Walking through a nanobody's predicted interface with a DUF5082 domain-containing protein

The target is a DUF5082 domain-containing protein from Bacillaceae.

Target sequence, numbered from 1 along the chain: MGLYSELNSIQSVIHSRSRDIQEKISRLREAKYAIMSEQSQLLNEIKQIQQPELHTNWVGPRSDDYDAERESALQAMREIGHENYDEYVSSIESKIHLLEAQQSAVSFYGTLANDAEYLLSKGEDFYEQVSDKISDLKGRLF

Starting nanobody sequence, numbered the same way: QVQLQESGGGLVQAGGSLRLSCAASGSTFGIDGMGWYRQAPGKQREFVAISPGTSTYYAGSVKGRFTISRDNAKNTVYLQMNSLEPEDTAVYYCNVEINILRYWGQGTQVTVSA

Structure prediction before any mutation:
């Protein structure tokens, strides 16, 4: 199999890996924004439950006990909404960051393959350099 | 090197509508997402709406009232804001994601009077 065929095979692998990484990042970004939207909706619902209490001038013991129990429940809901959602969003962002670093590496491999293709087009004087570049790319990909 | 041009802010009465737009120019190859955040005085910047690809996501406080859309041929994102409330008063920021980079506009003021 000649240098042209080997290089074409390498370029196909690079292209396929780049598409796969891009698809994973896209799916993770959609998941992140869906979770952020759910979190925002939960926190907004909690806020709406609190609003009527801000305008009341209740002074009885029953009013005080009811407000304290309601405030305690609302605080617990805030903690669940923040902690669970924040942790999951952070985990997704860490995975996206890792995949973006992988995408940058694969993009760099693509530039190396393009350089090899250019040298191959220049003729036989460059075939040893092209062969060396193909070996290097194989080591990075496999 | 991405330039964002925002427009459409202003003063409006409660119940009214505004349409924001933001056009991206420069090195815009590979835009992954476009969206809007807002910041009221003394508050943290908060998520409003974003369109990663063809999907749309909204903050709970604006869902059903605001609609995000994109014109990918013009690299432009729109925010249609209906049934505006005084609590929507904020500086609205355009956000564009390209790879790992996030670009922000300078913001446009939206003021909703009672």
């Amino acid at each position: 199999m000649g240098l042209y065929s080997e290089l074409n095979s390498i370029q196909s692998v690079i292209h396929s890996r780049s598409r796969d990484i891009q698809e994973k990042i896209s799916r993770l970004r959609e998941a992140k924004y869906a979770i952020m939207s759910e979190q925002s909706q939960l926190l907004n619902e909690i806020k709406q439950i609190q609003q009527p209490e801000l305008h009341t001038n209740w002074v009885g013991p029953r009013s005080d006990d009811y407000d304290a129990e309601r405030e305690s429940a609302l605080q617990a809901m805030r903690e669940i909404g923040h902690e669970n959602y924040d942790e999951y969003v952070s985990s997704i962002e860490s995975k996206i960051h890792l995949l973006e670093a992988q995408q940058s590496a694969v993009s760099f491999y693509g530039t190396l393959a393009n350089d090899a293709e250019y040298l191959l087009s220049k003729g036989e004087d460059f075939y040893e350099q092209v062969s060396d570049k193909i070996s290097d790319l194989k080591g990075r990909l496999f | 090197q991405v330039q964002l041009q925002e427009s459409g802010g202003g003063l409006v009465q409660a119940g009214g509508s505004l349409r924001l737009s933001c056009a991206a120019s420069g090195s815009t190859f590979g835009i992954d997402g476009m969206g809007w955040y807002r910041q009221a005085p003394g508050k943290q910047r908060e998520f409003v709406a974003i369109s990663p690809g063809t999907s749309t996501y909204y903050a709970g406080s604006v869902k059903g009232r605001f609609t995000i859309s994109r014109d990918n041929a013009k690299n432009t994102v729109y925010l249609q804001m209906n049934s505006l409330e005084p609590e929507d008063t904020a500086v609205y920021y355009c956000n564009v994601e390209i790879n790992i980079l996030r670009y922000w506009g300078q913001g446009t003021q939206v003021t909703v009077s009672a």

Every structure and every binding outcome described here was computed, not measured in a laboratory.

1. The first candidate carries G33A, in CDR1 of the binder. It is predicted to stabilize the complex, a plain gain, and A33 is carried forward. For the starting sequence, the model does not settle on a reliable placement against the target, so there are no trustworthy old contacts for G33. In the new model, A33 itself has no steady contact with the target. The contacts therefore do not explain the gain. Alanine does restrict the backbone more than glycine, and a better-held CDR1 loop is one possible reason.

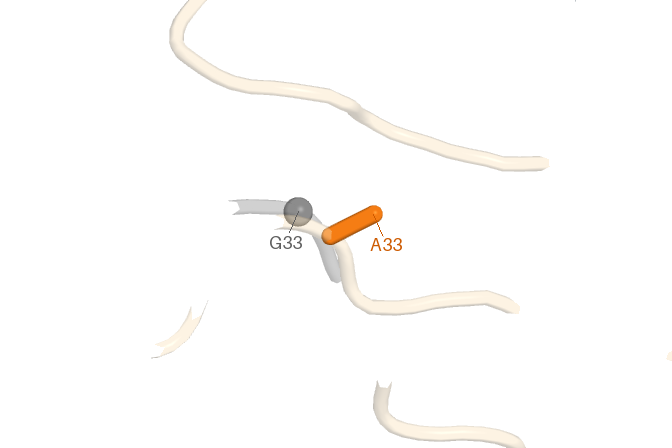
G33A in the binder, with the old side chain in gray and the new one in orange; target residues are blue in these close-ups, but none is close enough to be drawn here. In every panel, a dashed line is a polar contact in that particular model; the text counts only contacts that most of the models share.

2. Next comes E97D, in CDR3. This mutation is predicted to be strongly deleterious, and the parent sequence keeps E97. In the parent, E97 forms a salt bridge with target R29 and a hydrogen bond to target Y33. With D97, the model no longer finds a dependable arrangement. Aspartate has the same negative charge but is one carbon shorter, so a likely reason is that it cannot reach these partners as well.

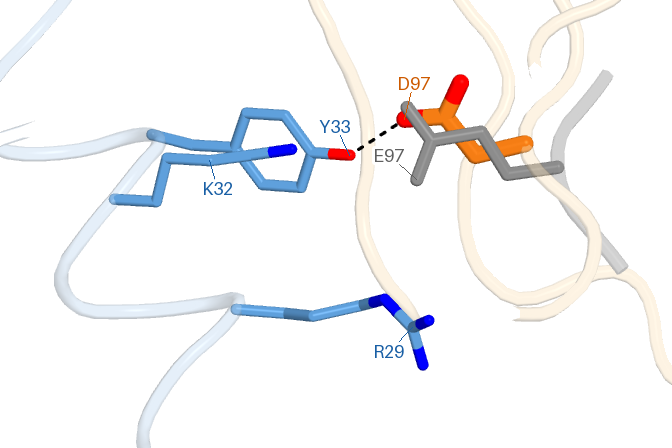
E97D in the binder, near target residues R29, K32 and Y33.

3. This candidate combines Y57V in CDR2 with I100L in CDR3. Predicted affinity is much lower, and neither mutation is kept. Y57 had a hydrogen bond to target E30 and lay against E30, Y33, A34 and S37, while I100 touched target E100. Neither new residue has a reliable contact to report. Valine lacks tyrosine's aromatic ring and hydroxyl, which probably hurts, but the pair cannot show how much each change contributes.

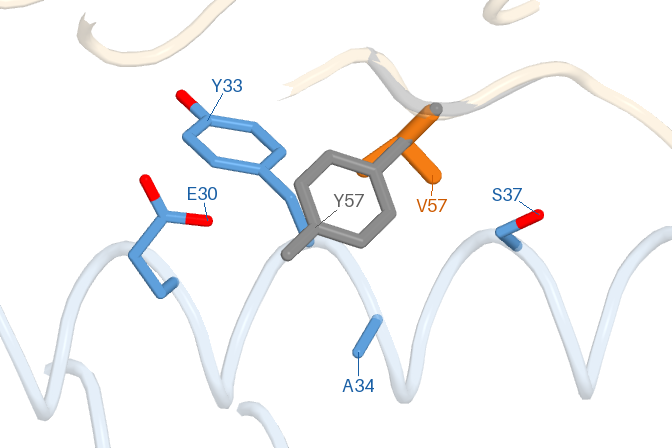
Y57V in the binder, laid onto the earlier design's pose, near target residues E30, Y33, A34 and S37.

4. Two CDR2 mutations arrive together here: I50F + S55D. The complex is predicted to be strongly destabilized, so the parent sequence stands. Before the change, I50 rested against target Y33 and S55 made a hydrogen bond to target E30. Afterwards the model offers no trustworthy placement. D55 would bring a negative charge towards the negative E30, a plausible source of repulsion, though the larger F50 could equally be to blame.

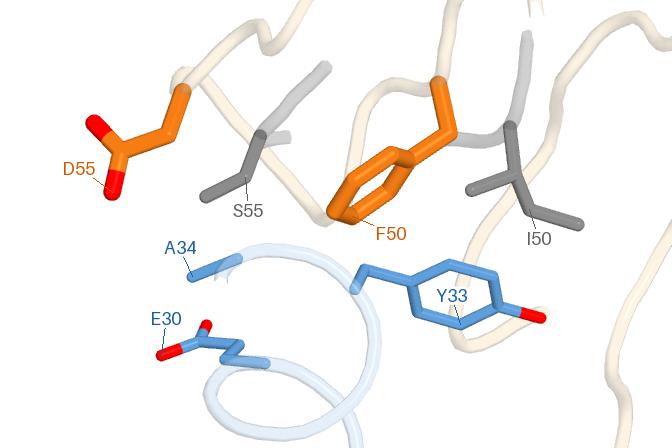
I50F + S55D in the binder, near target residues E30, Y33 and A34.

5. The CDR3 position 97 returns with E97P. A large predicted loss follows, and E97 remains in the parent sequence. The contacts at stake are the same as before: the salt bridge with target R29 and the hydrogen bond to target Y33. The variant has no dependable pose in which to look for replacements. Proline's side chain has no charge and cannot form a salt bridge, which probably accounts for at least part of the loss.

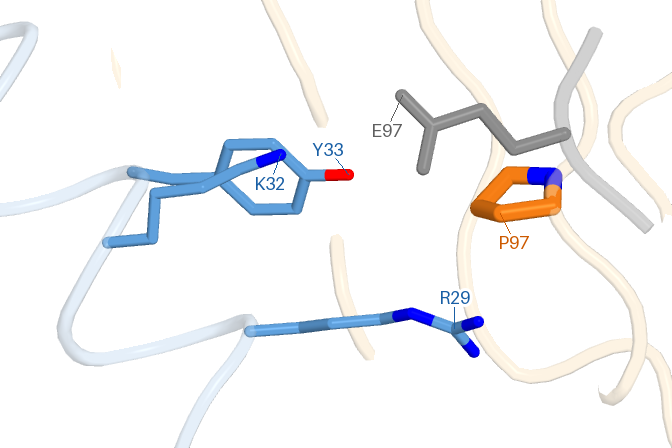
E97P in the binder, near target residues R29, K32 and Y33.

6. Now Y57N is tried alone in CDR2. It is predicted to be strongly deleterious and is not carried forward. Y57 contributes a hydrogen bond to target E30 and broad contact with E30, Y33, A34 and S37; with N57, the modelled complex loses its definition. Asparagine is polar, so it could in principle still hydrogen bond, but it is smaller and has no aromatic ring. The lost contact surface is a likely reason.

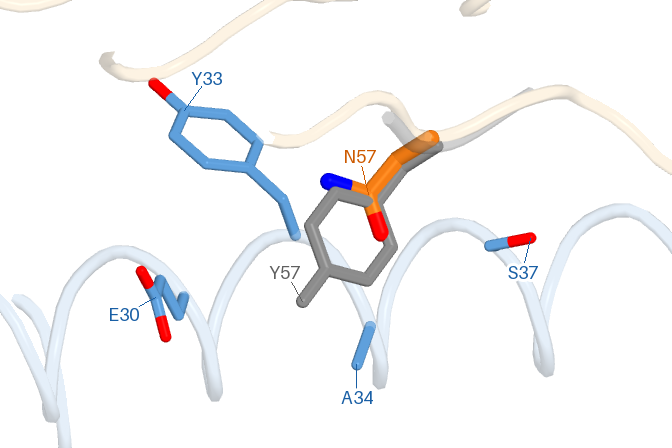
Y57N in the binder, near target residues E30, Y33, A34 and S37.

7. The mutation P52F also falls in CDR2. It brings a large predicted gain, and F52 joins A33 in the parent sequence. P52 already touched target R29, E30 and Y33. F52 keeps all three and adds S26. The larger aromatic side chain probably covers more of the target's surface, in keeping with that extra contact.

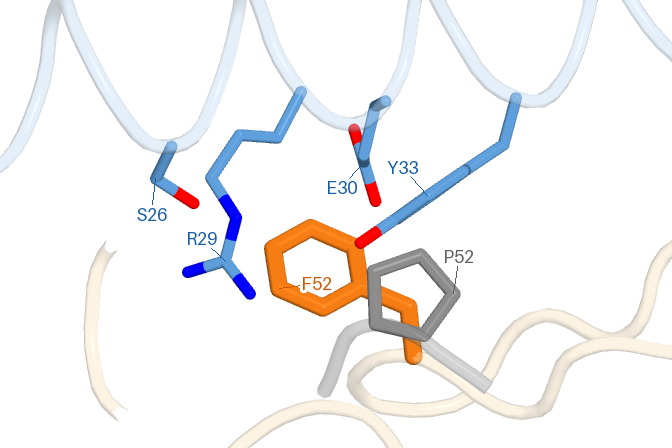
P52F in the binder, near target residues S26, R29, E30 and Y33.

8. In CDR3, the next candidate has N99R. Predicted affinity is lower, a plain loss, and N99 stays. The hydrogen bond from the binder's backbone at position 99 to target R29 survives the change, so it cannot be the cause. What appears instead is an unfavorable approach elsewhere: the binder's R102 now lies near target K32, and both are positive. Adding another positive charge beside this basic part of the target probably does not help.

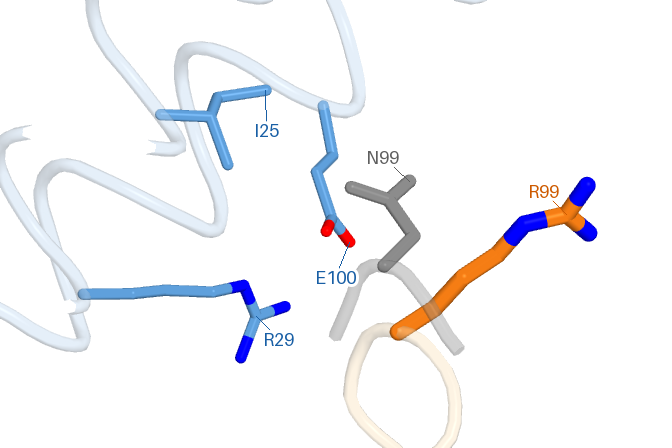
N99R in the binder, near target residues I25, R29 and E100.

9. Y58T changes the last tyrosine of the neighboring pair in CDR2. The prediction is a large loss, and the parent sequence is unchanged. At Y58, the binder's backbone makes a hydrogen bond to target S37; at T58 that bond is gone and only a marginal contact with S37 remains. Since the backbone made the bond, the side chain's role is probably indirect, with the bulkier tyrosine helping to hold this stretch in position.

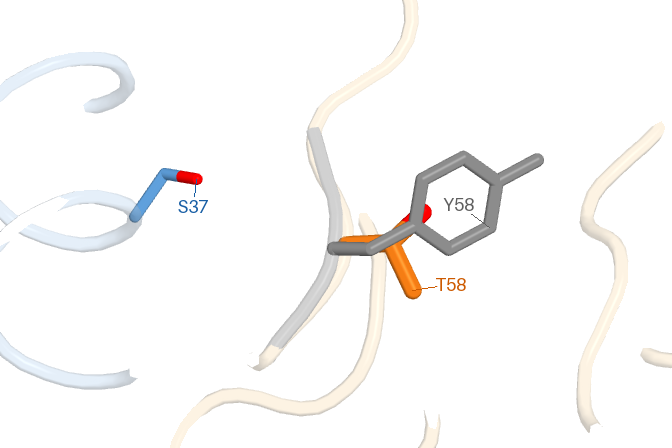
Y58T in the binder, near target residue S37.

10. Here I50G is tested by itself in CDR2, in a parent sequence that contains F52. It is predicted to destabilize the complex strongly, and I50 is retained. I50 lies against target Y33, whereas the G50 candidate has no reliable pose. Glycine has no side chain to offer in place of isoleucine's, so the loss of that hydrophobic contact is a reasonable explanation, at least with F52 alongside.

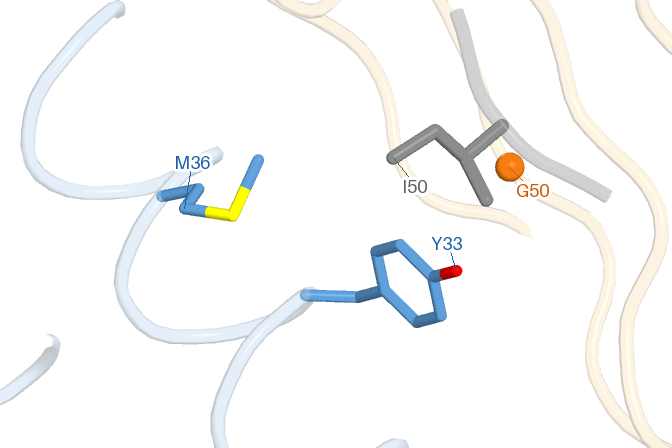
I50G in the binder, near target residues Y33 and M36.

11. I100V makes a small change of shape in CDR3. It is predicted to be deleterious, a plain loss, and I100 is kept. Both residues touch target E100, so the main contact persists. Binder R102 also comes near target K32, placing two positive charges close together. Valine is one carbon smaller than isoleucine, and slightly poorer filling of the space may contribute.

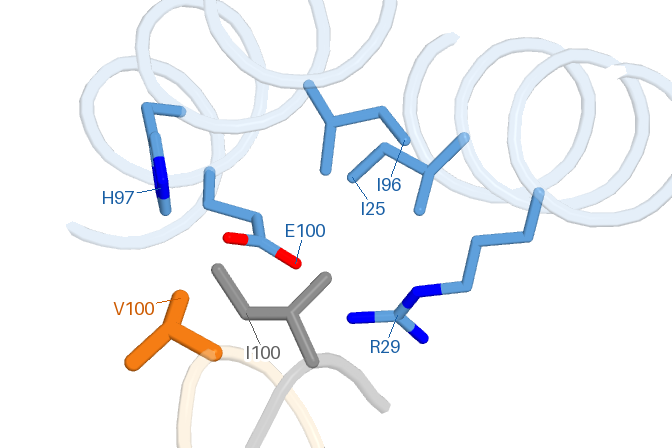
I100V in the binder, near target residues I25, R29, I96, H97 and E100.

12. The same position is now changed by I100H. The complex is again predicted to be less stable, by a plain margin, and the parent sequence still has I100. H100 retains the contact with target E100, and no other change in contacts is seen. The contacts therefore leave this loss unexplained. Histidine is more polar than isoleucine, which may suit the site less well.

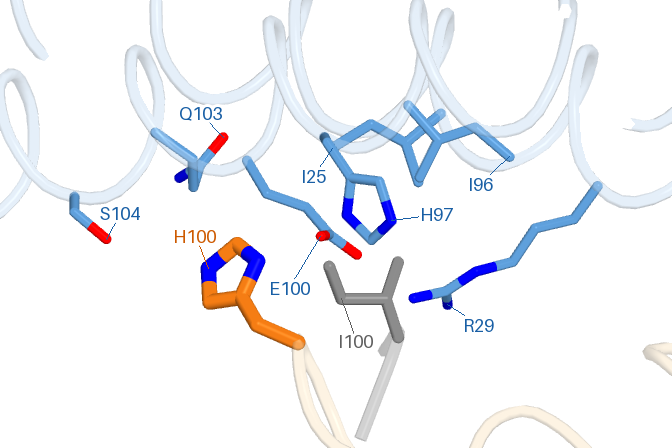
I100H in the binder, near target residues I25, R29, I96, H97, E100, Q103 and S104.

13. F52K in CDR2 is paired with I100R in CDR3. Predicted affinity falls steeply, and both mutations are dropped. F52 had covered target S26, R29, E30 and Y33, and I100 had touched target E100; the new model gives no dependable contacts for either replacement. K52 would put a positive charge near the positive R29, a plausible problem, but the two mutations cannot be judged separately.

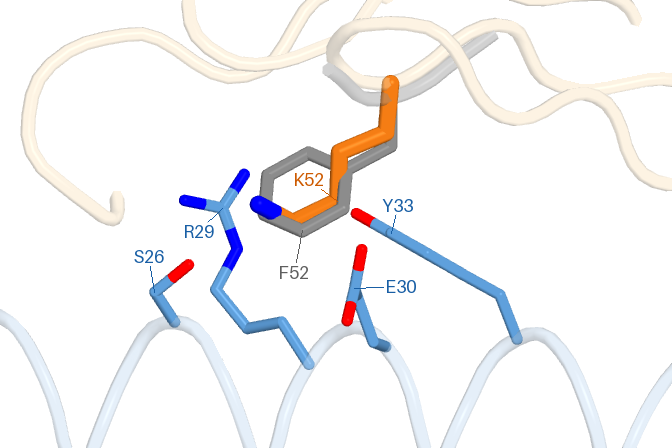
F52K in the binder, laid onto the earlier design's pose, near target residues S26, R29, E30 and Y33.

14. Another CDR2 pair follows: F52G + Y57L. It is predicted to be strongly deleterious, leaving the parent sequence as it was. F52 touched target S26, R29, E30 and Y33, while Y57 lay against Y33, A34 and S37. The variant has no trustworthy pose. Both mutations remove an aromatic ring, so reduced contact surface is a likely reason, with the share of each unknown.

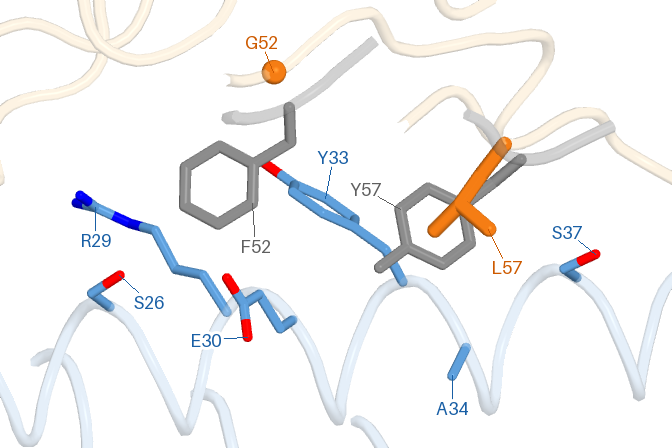
F52G + Y57L in the binder, near target residues S26, R29, E30, Y33, A34 and S37.

15. This candidate joins I50G + F52P, the second of which restores the starting residue. The pair is predicted to be beneficial, a plain gain, and both G50 and P52 enter the parent sequence. Directly, contact shrinks: G50 has only a slight touch on target Y33, and P52 keeps R29, E30 and Y33 but gives up S26. Elsewhere, binder D32 now meets target R29, F47 meets Y33, and E97 gains a salt bridge with K32. Two smaller side chains may let the rest of the binder sit closer. I50G failed beside F52, so its effect appears to depend on its neighbor.

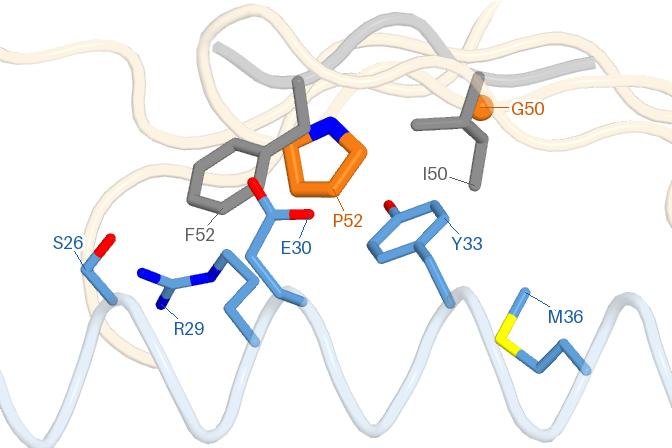
I50G + F52P in the binder, near target residues S26, R29, E30, Y33 and M36.

16. The last candidate combines D32T in CDR1 with G50S in CDR2. It is predicted to destabilize the complex strongly, and the parent sequence is unchanged. D32 had a salt bridge with target R29, although it also sat near the negative E100. T32 still touches R29 but has no charge to pair with it, a probable cost. S50 gains contact with target Y33 and binder Y37 reaches M36, while A33 loses its contact with Y33. The pair does not reveal which mutation matters more.

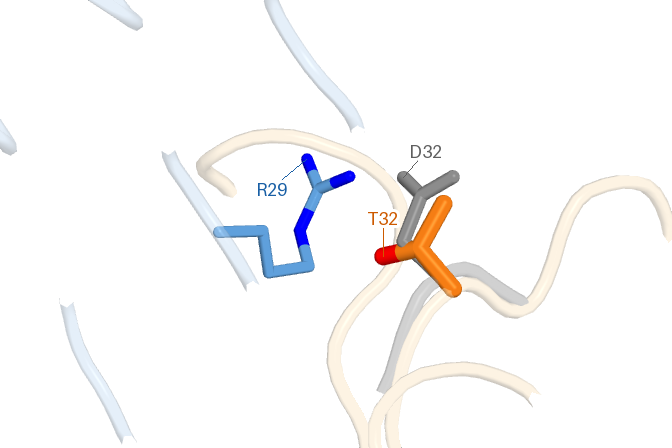
D32T in the binder, near target residue R29.

The overall best is the candidate from paragraph 15. It differs from the starting sequence by G33A + I50G, and its predicted affinity is much higher, though the modelled interface is only moderately confident.

Final nanobody sequence: QVQLQESGGGLVQAGGSLRLSCAASGSTFGIDAMGWYRQAPGKQREFVAGSPGTSTYYAGSVKGRFTISRDNAKNTVYLQMNSLEPEDTAVYYCNVEINILRYWGQGTQVTVSA

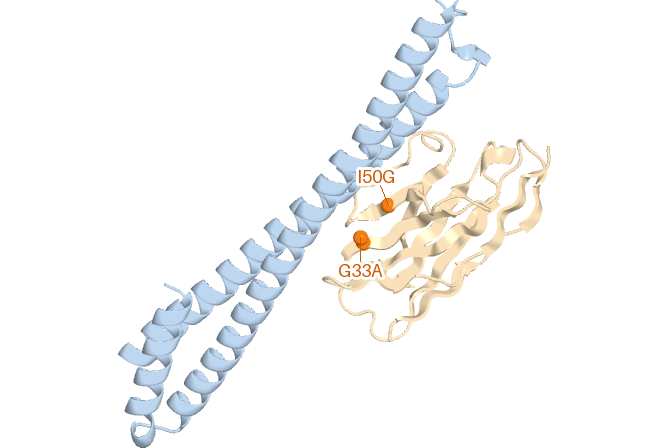
The whole final complex, with the target in pale blue, the binder in pale orange, and the side chains that differ from the start as orange spheres.

What this target wants from a binder

The predictions favor a binder that meets a helical surface centered on target Y33, with positive R29 and K32 close by. At binder position 97, they favor glutamate: it pairs with both positive residues in the final model, and neither the shorter aspartate nor the uncharged proline replaces it. D32 also pairs with R29, but its importance is less certain because D32T was tested only alongside G50S.

In CDR2, tyrosine is favored at 57, where it lies against Y33, A34 and S37 and hydrogen bonds to E30. Asparagine alone fails there; valine and leucine fail only in pairs. Tyrosine is also favored at 58, where the backbone bonds to S37. Positions 50 and 52 should be chosen together: phenylalanine at 52 helps beside I50, but the glycine and proline pair does better still. S55 bonds to E30, and a negative charge there is a doubtful choice, though tested only in a pair.

In CDR3, isoleucine is favored at 100, since valine and histidine each lose affinity in the predictions. N99 is preferred to arginine. More broadly, the predictions advise against adding positive charge near R29 and K32, or trimming the tyrosines that cover the helix.